Designing a nanobody against an orphan protein from Pseudoalteromonas

The surface this nanobody covers is a largely helical patch on an orphan protein from Pseudoalteromonas. Two helical stretches and the loop between them present leucine and methionine side chains among glutamates and other polar residues.

Target sequence: MRILIVAAVIIAAYLGYQHFDNQTRQNAFNTLLETIDVQPINQFELKQSLNTQVEARCQAIGTDETNLEKMEECLNLIHTYQDECELQIFRLAPVEFDNGSEAIDYGKRYQKCVLSNQFAYLVDTKTI

Starting nanobody: EVQLVESGGGLVQAGGSLRLSCVASGIIKKNGLMAWYRQPPGNERDWVATIVRKYANYADSVKGRFTVSRDNAKNTLYLQMNSLEPEDTATYYCWDKDLDIWGQGTLVTVSS

Here is the predicted structure of the unmutated complex.
């Protein structure tokens, strides 16, 4: 019984993740920044939110079938350059961020690193 | 020559579930773009769902009810269809963008 219940919860959580509101994910970094005044944000959480946000924005390109190629290209860029850009941008970054301006600076530099110029509009500063 | 073969279609009552499979007979691009389409009787082929890597997109009419997934080790694309409605009655096709190939289709009939 417990194993079946745990498995059902894990399956439900996975299925919920697949159907999670894309618009919420498109603002993952901006939402995380709202907590910086209450507690520092560790580097792992920051990077995770940055990836969630840019992946969701790439995914949103293909909300209908007319832009599937652009969506695929956008997502492939992130996955091609993610490791390199994380190492390059965060090499000297603090373990925890307690300053919003600093977190935004690293965030913009990271997202511009993983995306080409043709997708730079997804790093729109209006969301900060 | 790579072929896509769909299976898992059949007759099901409204509210029921089906799982469709699409097996590729040869090498396809790993993590590439694949999609499910459906053609209702007498109607145009409609987009249902797309997968790129692990990311899935859905038509509004199936969002929350259908789930696309894939198993790269088995060269298989899946479509889990829950809470089926009579309007879901169609022949379902899988498509591989890189090779621009379609399967033969599998018929899903949802009775009221």
């Amino acid at each position: 019984m417990r194993i079946l219940i745990v498995a059902a919860v894990i399956i439900a959580a996975y299925l919920g993740y697949q159907h999670f509101d894309n618009q919420t994910r498109q603002n993952a970094f901006n939402t995380l920044l709202e907590t910086i005044d209450v507690q520092p944000i560790n580097q792992f959480e920051l990077k995770q939110s940055l990836n969630t946000q840019v992946e969701a924005r790439c995914q949103a390109i293909g909300t209908d079938e007319t832009n599937l190629e652009k969506m695929e290209e956008c997502l492939n860029l992130i996955h091609t350059y993610q490791d390199e850009c994380e190492l390059q941008i965060f090499r000297l970054a603090p373990v925890e961020f307690d300053n919003g301006s600093e977190a935004i600076d690293y965030g913009k530099r990271y997202q511009k690193c993983v995306l080409s110029n043709q997708f730079a509009y997804l790093v729109d500063t209006k969301t900060i | 020559e790579v072929q896509l073969v769909e299976s898992g279609g059949g007759l099901v009552q409204a509210g029921g579930s089906l799982r469709l499979s699409c097996v590729a007979s040869g090498i396809i691009k790993k993590n590439g773009l694949m999609a499910w389409y459906r053609q209702p009787p007498g109607n145009e082929r409609d987009w249902v769902a797309t997968i790129v890597r692990k990311y899935a997109n859905y038509a509004d009419s199936v969002k929350g009810r259908f789930t696309v997934s894939r198993d790269n080790a088995k060269n298989t694309l899946y479509l889990q269809m829950n809470s089926l409605e009579p309007e879901d009655t169609a022949t379902y096709y899988c498509w591989d963008k890189d090779l621009d190939i379609w399967g033969q289709g599998t018929l899903v009939t949802v009775s009221s």

All structures and binding outcomes here are computed predictions, with no measured affinities behind them. Residues are numbered sequentially along each chain, not by an antibody scheme.

At the start, the binder's CDR2 loop supplies much of the interface through Val52, Arg53, Tyr55 and Asn57, joined by Leu33 of CDR1 and Lys97 of CDR3. Each variant is made from the running best, initially this starting design, and compared with it. A mutation is carried forward only when its variant becomes the running best.

1. Ala56Glu, in CDR2, weakens predicted binding. The hydrogen bond to target Gln59 survives, since it uses the binder's backbone. The glutamate adds no contact, and binder Lys97 stops packing against target Glu69. Extra negative charge may be unwelcome near such an acidic surface.

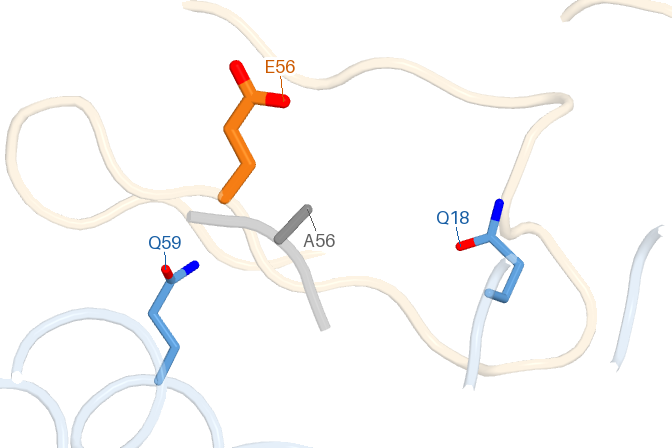
Ala56Glu beside target Gln18 and Gln59, with the old side chain gray, the new one orange and target residues blue. Throughout, dashed lines are the polar contacts of just the one model drawn; the text counts only contacts that most of the models share.

2. With Val52Asn, in CDR2, predicted binding is far weaker. Valine rests against target Glu72 and Leu75, whereas the variant cannot be placed reliably on the target. A polar amide is probably a poor partner for leucine and the hydrocarbon stem of glutamate.

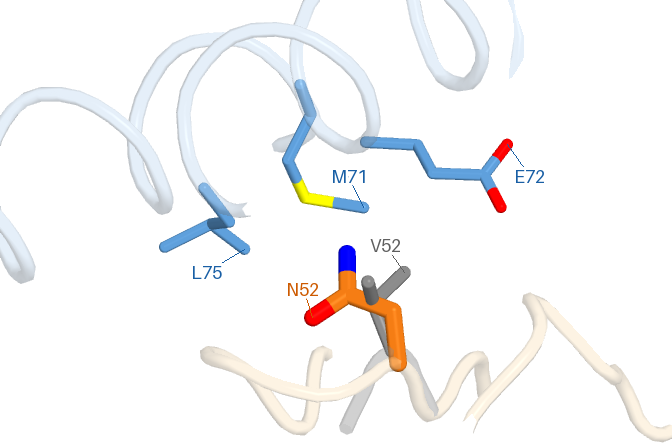
Val52Asn laid onto the earlier pose, with target Met71, Glu72 and Leu75.

3. Asn57Leu, also in CDR2, makes predicted binding much weaker. Asparagine hydrogen-bonds to the target backbone at Gln59 and Gly62, and to the Gln59 side chain. Leucine is similar in size, but its side chain cannot form such bonds, which may be why no dependable complex emerges.

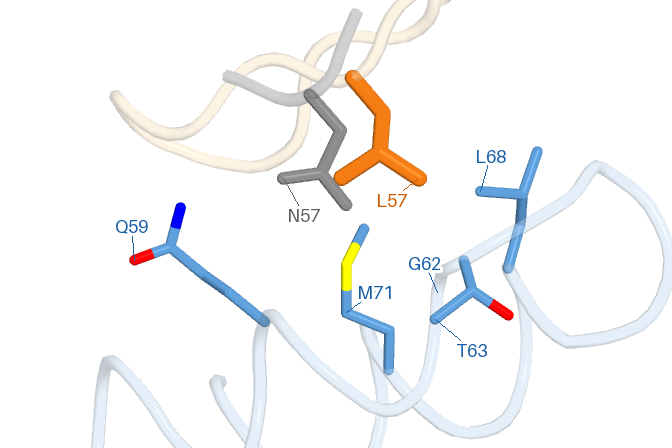
Asn57Leu near target Gln59, Gly62 and Thr63.

4. For Arg53Lys, in CDR2, predicted binding is far weaker. Arginine hydrogen-bonds to target Asn76 and lies against His79; with lysine, the binder's placement is uncertain. Both residues are positive, so arginine's reach or its flat, hydrogen-bonding end seems to matter more than charge alone.

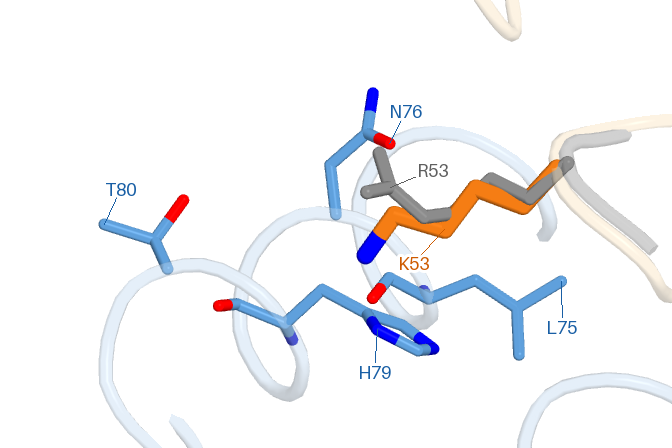
Arg53Lys overlaid on the earlier pose, with target Leu75, Asn76 and His79.

5. Asn57Tyr gives much weaker predicted binding, and no trustworthy pose. Tyrosine can hydrogen-bond, but its hydroxyl sits at the end of a large ring. It probably cannot reproduce the short amide's close approach to the target backbone at Gln59 and Gly62.

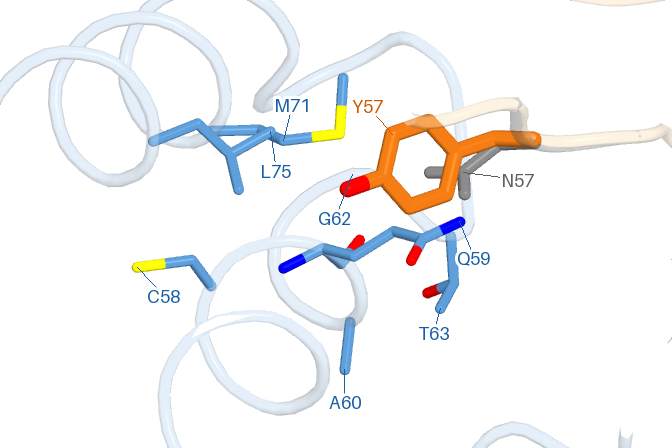
Asn57Tyr placed on the earlier pose, near target Gln59, Gly62 and Thr63.

6. Gly32Trp, in CDR1, sharply weakens predicted binding. Glycine only grazes target Glu72, yet the variant has no settled position on the target. So slight a contact does not explain the loss; crowding or a change in loop shape might.

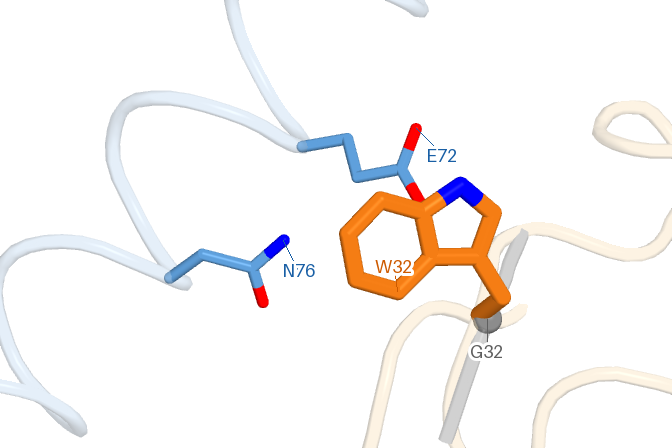
Gly32Trp laid onto the earlier pose, with target Glu72 and Asn76.

7. Leu33Arg, next along CDR1, leaves predicted binding far weaker. Leucine packs against target Leu68 and Glu72, while its backbone hydrogen-bonds to Glu72. Arginine yields no reliable complex despite the nearby glutamates, suggesting that this spot needs nonpolar packing more than an opposite charge.

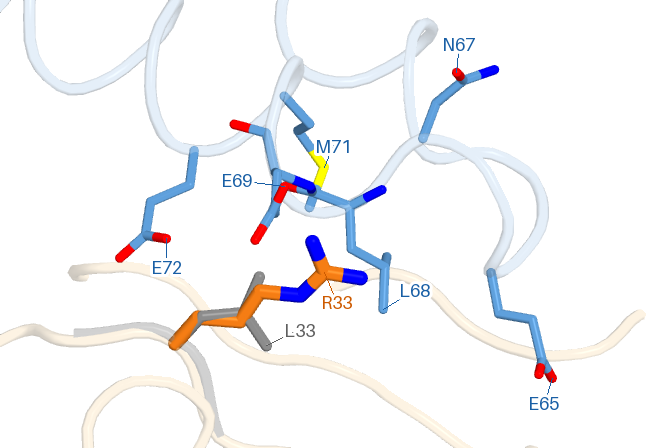
Leu33Arg overlaid on the earlier pose, among target Glu65, Leu68, Glu69 and Glu72.

8. With Leu33Tyr, predicted binding is much weaker. The model no longer places the binder with confidence. A long, rigid ring may fit poorly where leucine's smaller, branched side chain meets target Leu68 and Glu72.

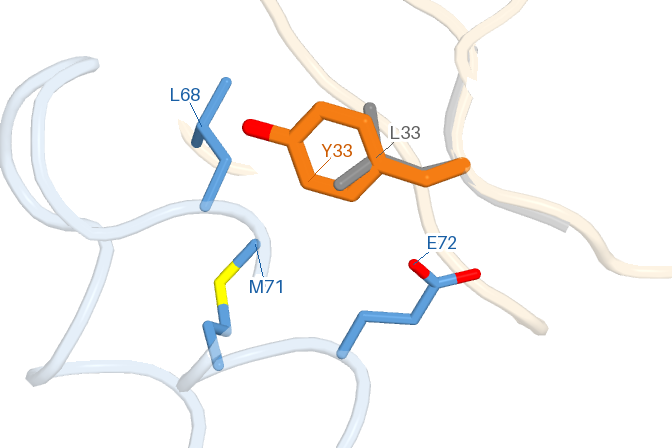
Leu33Tyr placed on the earlier pose, with target Leu68, Met71 and Glu72.

9. Leu33Gln greatly weakens predicted binding, leaving the pose unresolved. Glutamine is closer to leucine in size than arginine or tyrosine is, so bulk alone is an unlikely explanation. Together, these variants suggest that target Leu68 favors a compact, nonpolar neighbor.

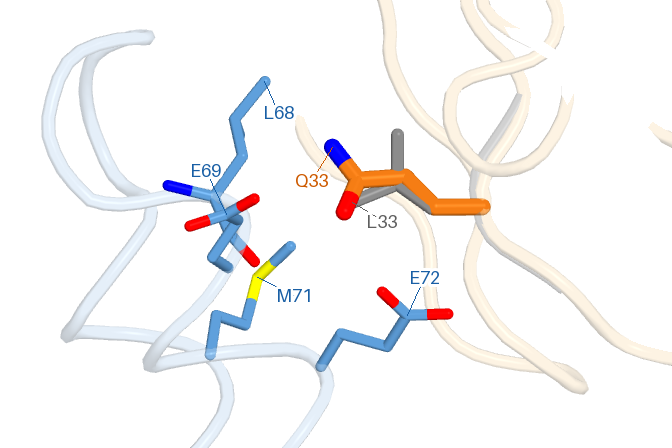
Leu33Gln laid onto the earlier pose, beside target Leu68, Met71 and Glu72.

10. Tyr55His, in CDR2, makes predicted binding far weaker. Tyrosine hydrogen-bonds to target Glu55 and His79, and packs against both as well as Gln59 and Leu75. The variant has no convincing pose. Histidine is also aromatic and polar, but may be too short to span these partners.

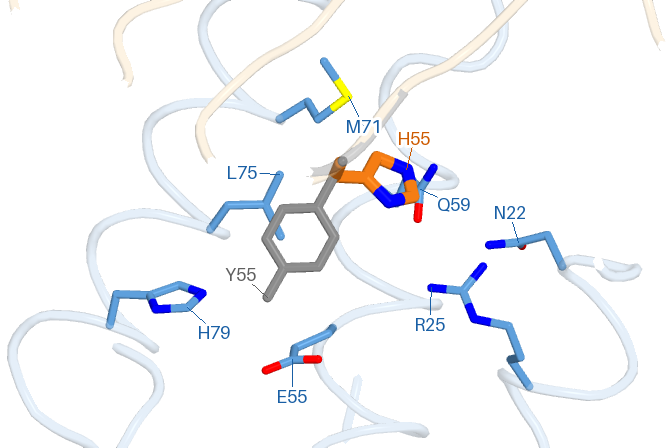
Tyr55His overlaid on the earlier pose, with target Glu55, Gln59, Leu75 and His79.

11. For Gly32Ala, predicted binding is much weaker. Adding just a methyl group near target Glu72 leaves the binder without a reliable placement. Glycine may permit a backbone shape or a close fit that other residues cannot, which would account for the tryptophan result too.

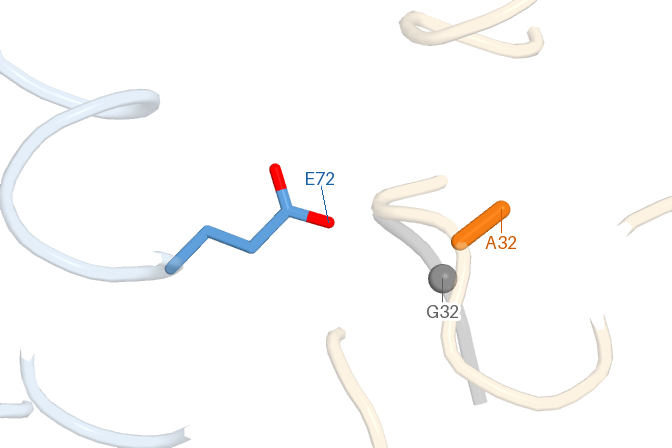
Gly32Ala placed on the earlier pose, beside target Glu72.

12. Arg53His weakens predicted binding. Histidine keeps the hydrogen bond to target Asn76 and the packing against His79, and also meets Leu75, so the contacts do not explain the decline. Its flat, polar ring may imitate part of arginine, which would fit a smaller loss than with lysine.

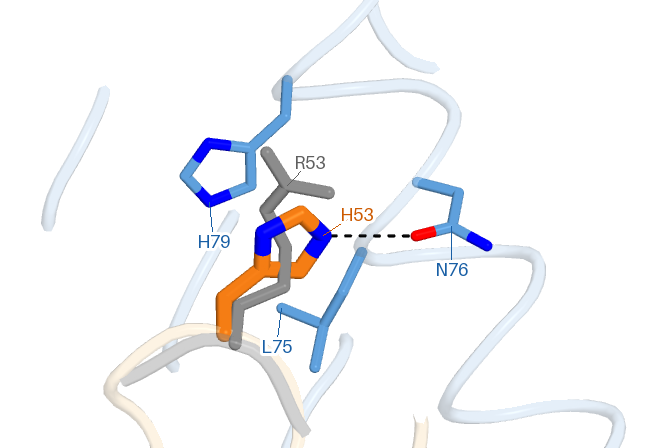
Arg53His with target Leu75, Asn76 and His79.

13. Tyr58Ile, in CDR2, leaves predicted binding about the same. Tyrosine leans on target His19, outside the main patch, while isoleucine makes no consistent target contact. That interaction therefore seems dispensable, and the starting design remains the running best.

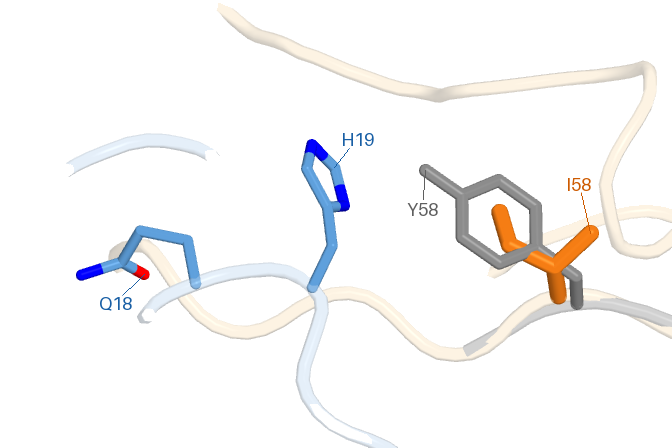
Tyr58Ile near target Gln18 and His19.

14. With Val52Asp, predicted binding is far weaker. As with asparagine, no dependable complex results. Aspartate takes away the nonpolar surface that met target Leu75 and would bring a negative charge close to target Glu72, both plausible penalties.

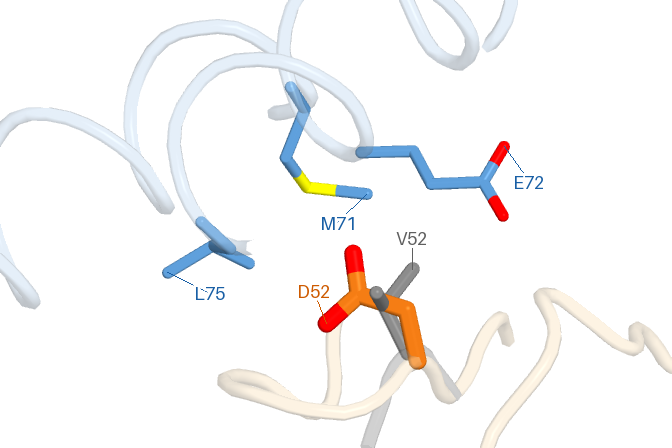
Val52Asp laid onto the earlier pose, with target Met71, Glu72 and Leu75.

15. Leu33Ile makes predicted binding stronger, and this variant becomes the running best. Isoleucine still packs against target Leu68 and Glu72, although the backbone hydrogen bond to Glu72 is lost. Elsewhere, binder Lys29 gains a salt bridge to target Glu72, binder Lys97 moves its salt bridge from target Glu72 to Glu69, and binder Val52 now reaches target Met71. Isoleucine has leucine's size and nonpolar character but branches nearer the backbone, which may let the surrounding loops settle more favorably.

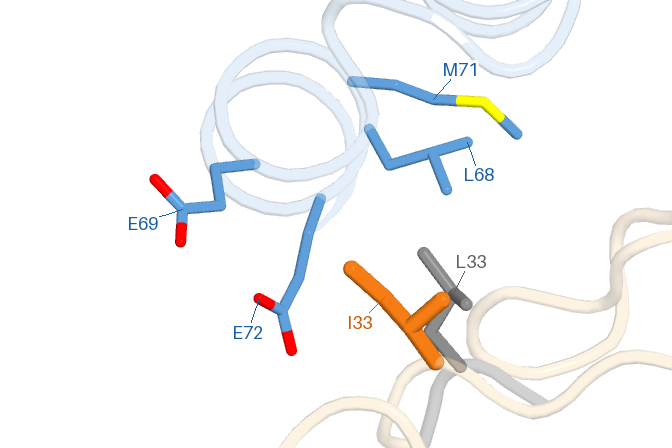
Leu33Ile with target Leu68, Glu69, Met71 and Glu72.

16. Val52Phe strengthens predicted binding, giving a running best that carries Leu33Ile/Val52Phe. Phenylalanine touches the same target residues as valine, Met71, Glu72 and Leu75, and its broad ring probably covers them more fully. Binder Lys54 gains a salt bridge to target Glu55, while binder Trp47 and Asn57 gain packing against target Thr63 and Gly62, respectively. A hydrogen bond from binder Tyr37 to target Glu65 is lost. The benefit may thus be spread across the interface.

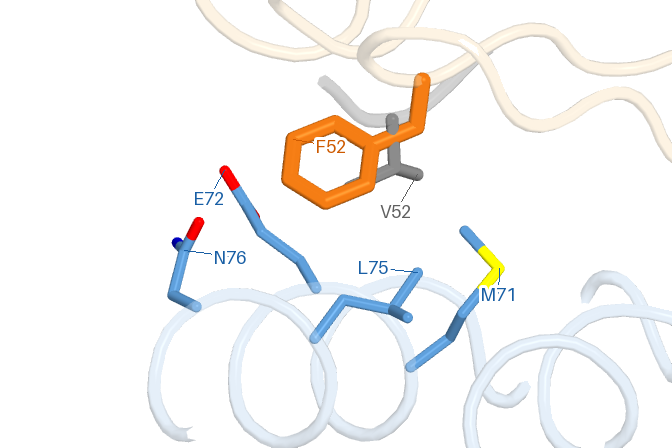
Val52Phe with target Met71, Glu72, Leu75 and Asn76.

17. Tyr55Trp gives much weaker predicted binding. Tryptophan preserves the packing against target Glu55, Gln59 and Leu75, and binder Phe52 gains contact with target Asn76, but the hydrogen bonds to target Glu55 and His79 disappear. This points to tyrosine's well-placed hydroxyl as a major part of its value.

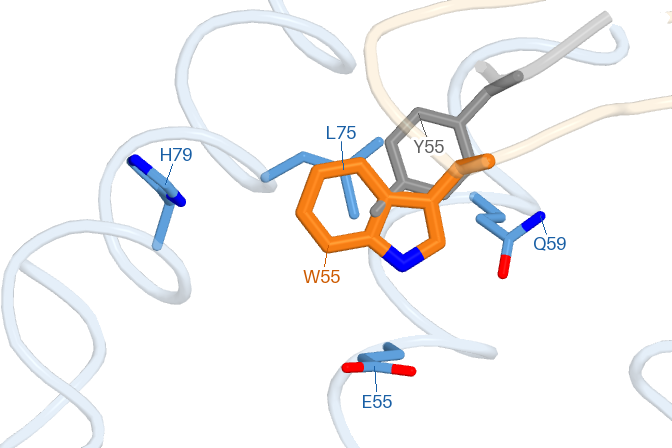
Tyr55Trp among target Glu55, Gln59, Leu75 and His79.

18. For Tyr55Thr, predicted binding is far weaker, and the binder's position becomes uncertain. Threonine has a hydroxyl, but lacks the ring that packs against the target and carries that group out to target Glu55 and His79. The position appears to need ring and hydroxyl together.

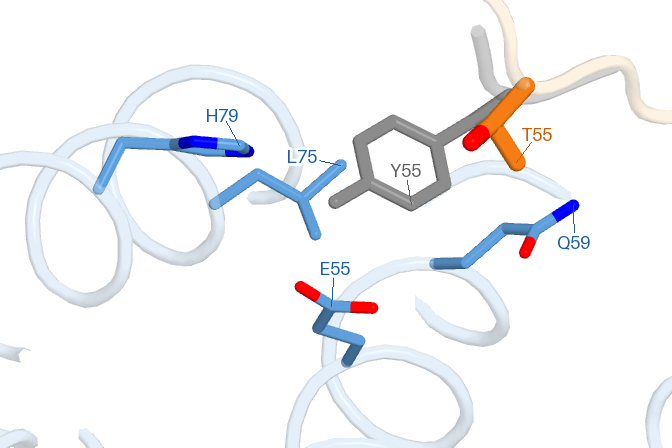
Tyr55Thr overlaid on the earlier pose, with target Glu55, Gln59, Leu75 and His79.

19. Arg53Ile sharply weakens predicted binding. Isoleucine loses the hydrogen bond to target Asn76 and only brushes His79, and the salt bridge between binder Lys54 and target Glu55 also goes. A short, nonpolar side chain seems ill suited to this polar edge of the site.

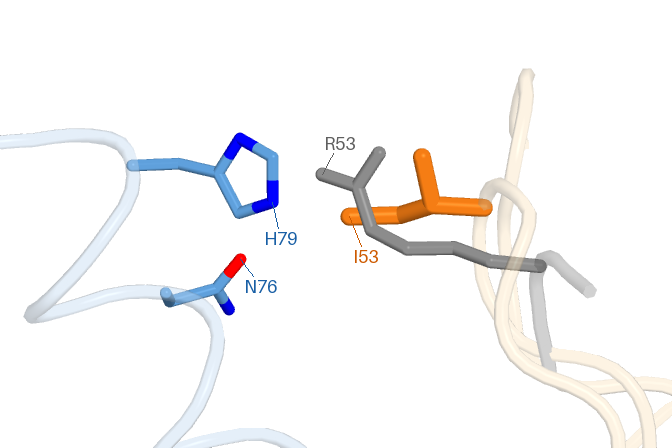
Arg53Ile near target Asn76 and His79.

The best design overall is Leu33Ile/Val52Phe, with a confidently modelled interface and far stronger predicted binding than the starting nanobody.

Final sequence: EVQLVESGGGLVQAGGSLRLSCVASGIIKKNGIMAWYRQPPGNERDWVATIFRKYANYADSVKGRFTVSRDNAKNTLYLQMNSLEPEDTATYYCWDKDLDIWGQGTLVTVSS

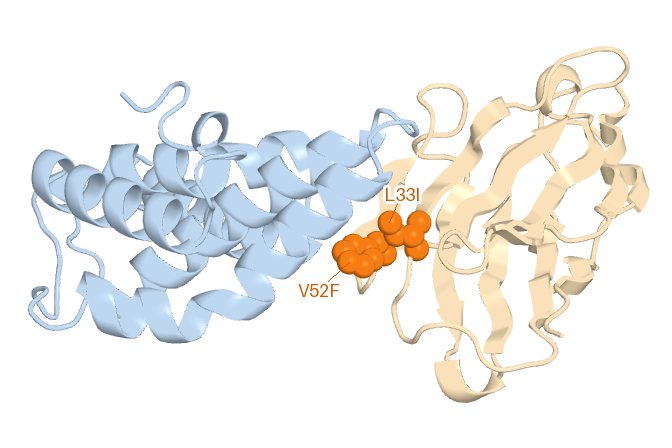
The whole final complex, with the target pale blue, the binder pale orange and the side chains changed by Leu33Ile/Val52Phe as orange spheres.

Against this target, the predictions favor a closely fitted nonpolar center. Binder position 33 needs a compact aliphatic side chain against target Leu68 and Glu72, with isoleucine preferred to leucine. Position 52 needs a hydrophobic one over target Met71, Glu72 and Leu75, with phenylalanine preferred to valine. In the final model, binder Thr50 and Trp95 also cover target Leu68, and framework Trp47 lies against target Thr63 and Glu65.

Around that center, the predictions favor precisely placed hydrogen bonds: binder Tyr55 to target Glu55 and His79, binder Asn57 to target Gln59 and Gly62, and binder Arg53 to target Asn76. Binder lysines pair with target glutamates in the final model, Lys29 with Glu72, Lys54 with Glu55, and Lys97 with Glu69 and once again Glu72, although no variant tests these lysines directly.

The changes to avoid, on these predictions, are polar or charged residues at binder positions 33 and 52, tyrosine's bulk at 33, glutamate at 56, and added side chains at Gly32. Position 58 tolerates isoleucine, but at Arg53, Tyr55 and Asn57 even substitutes of similar charge, shape or size weaken predicted binding.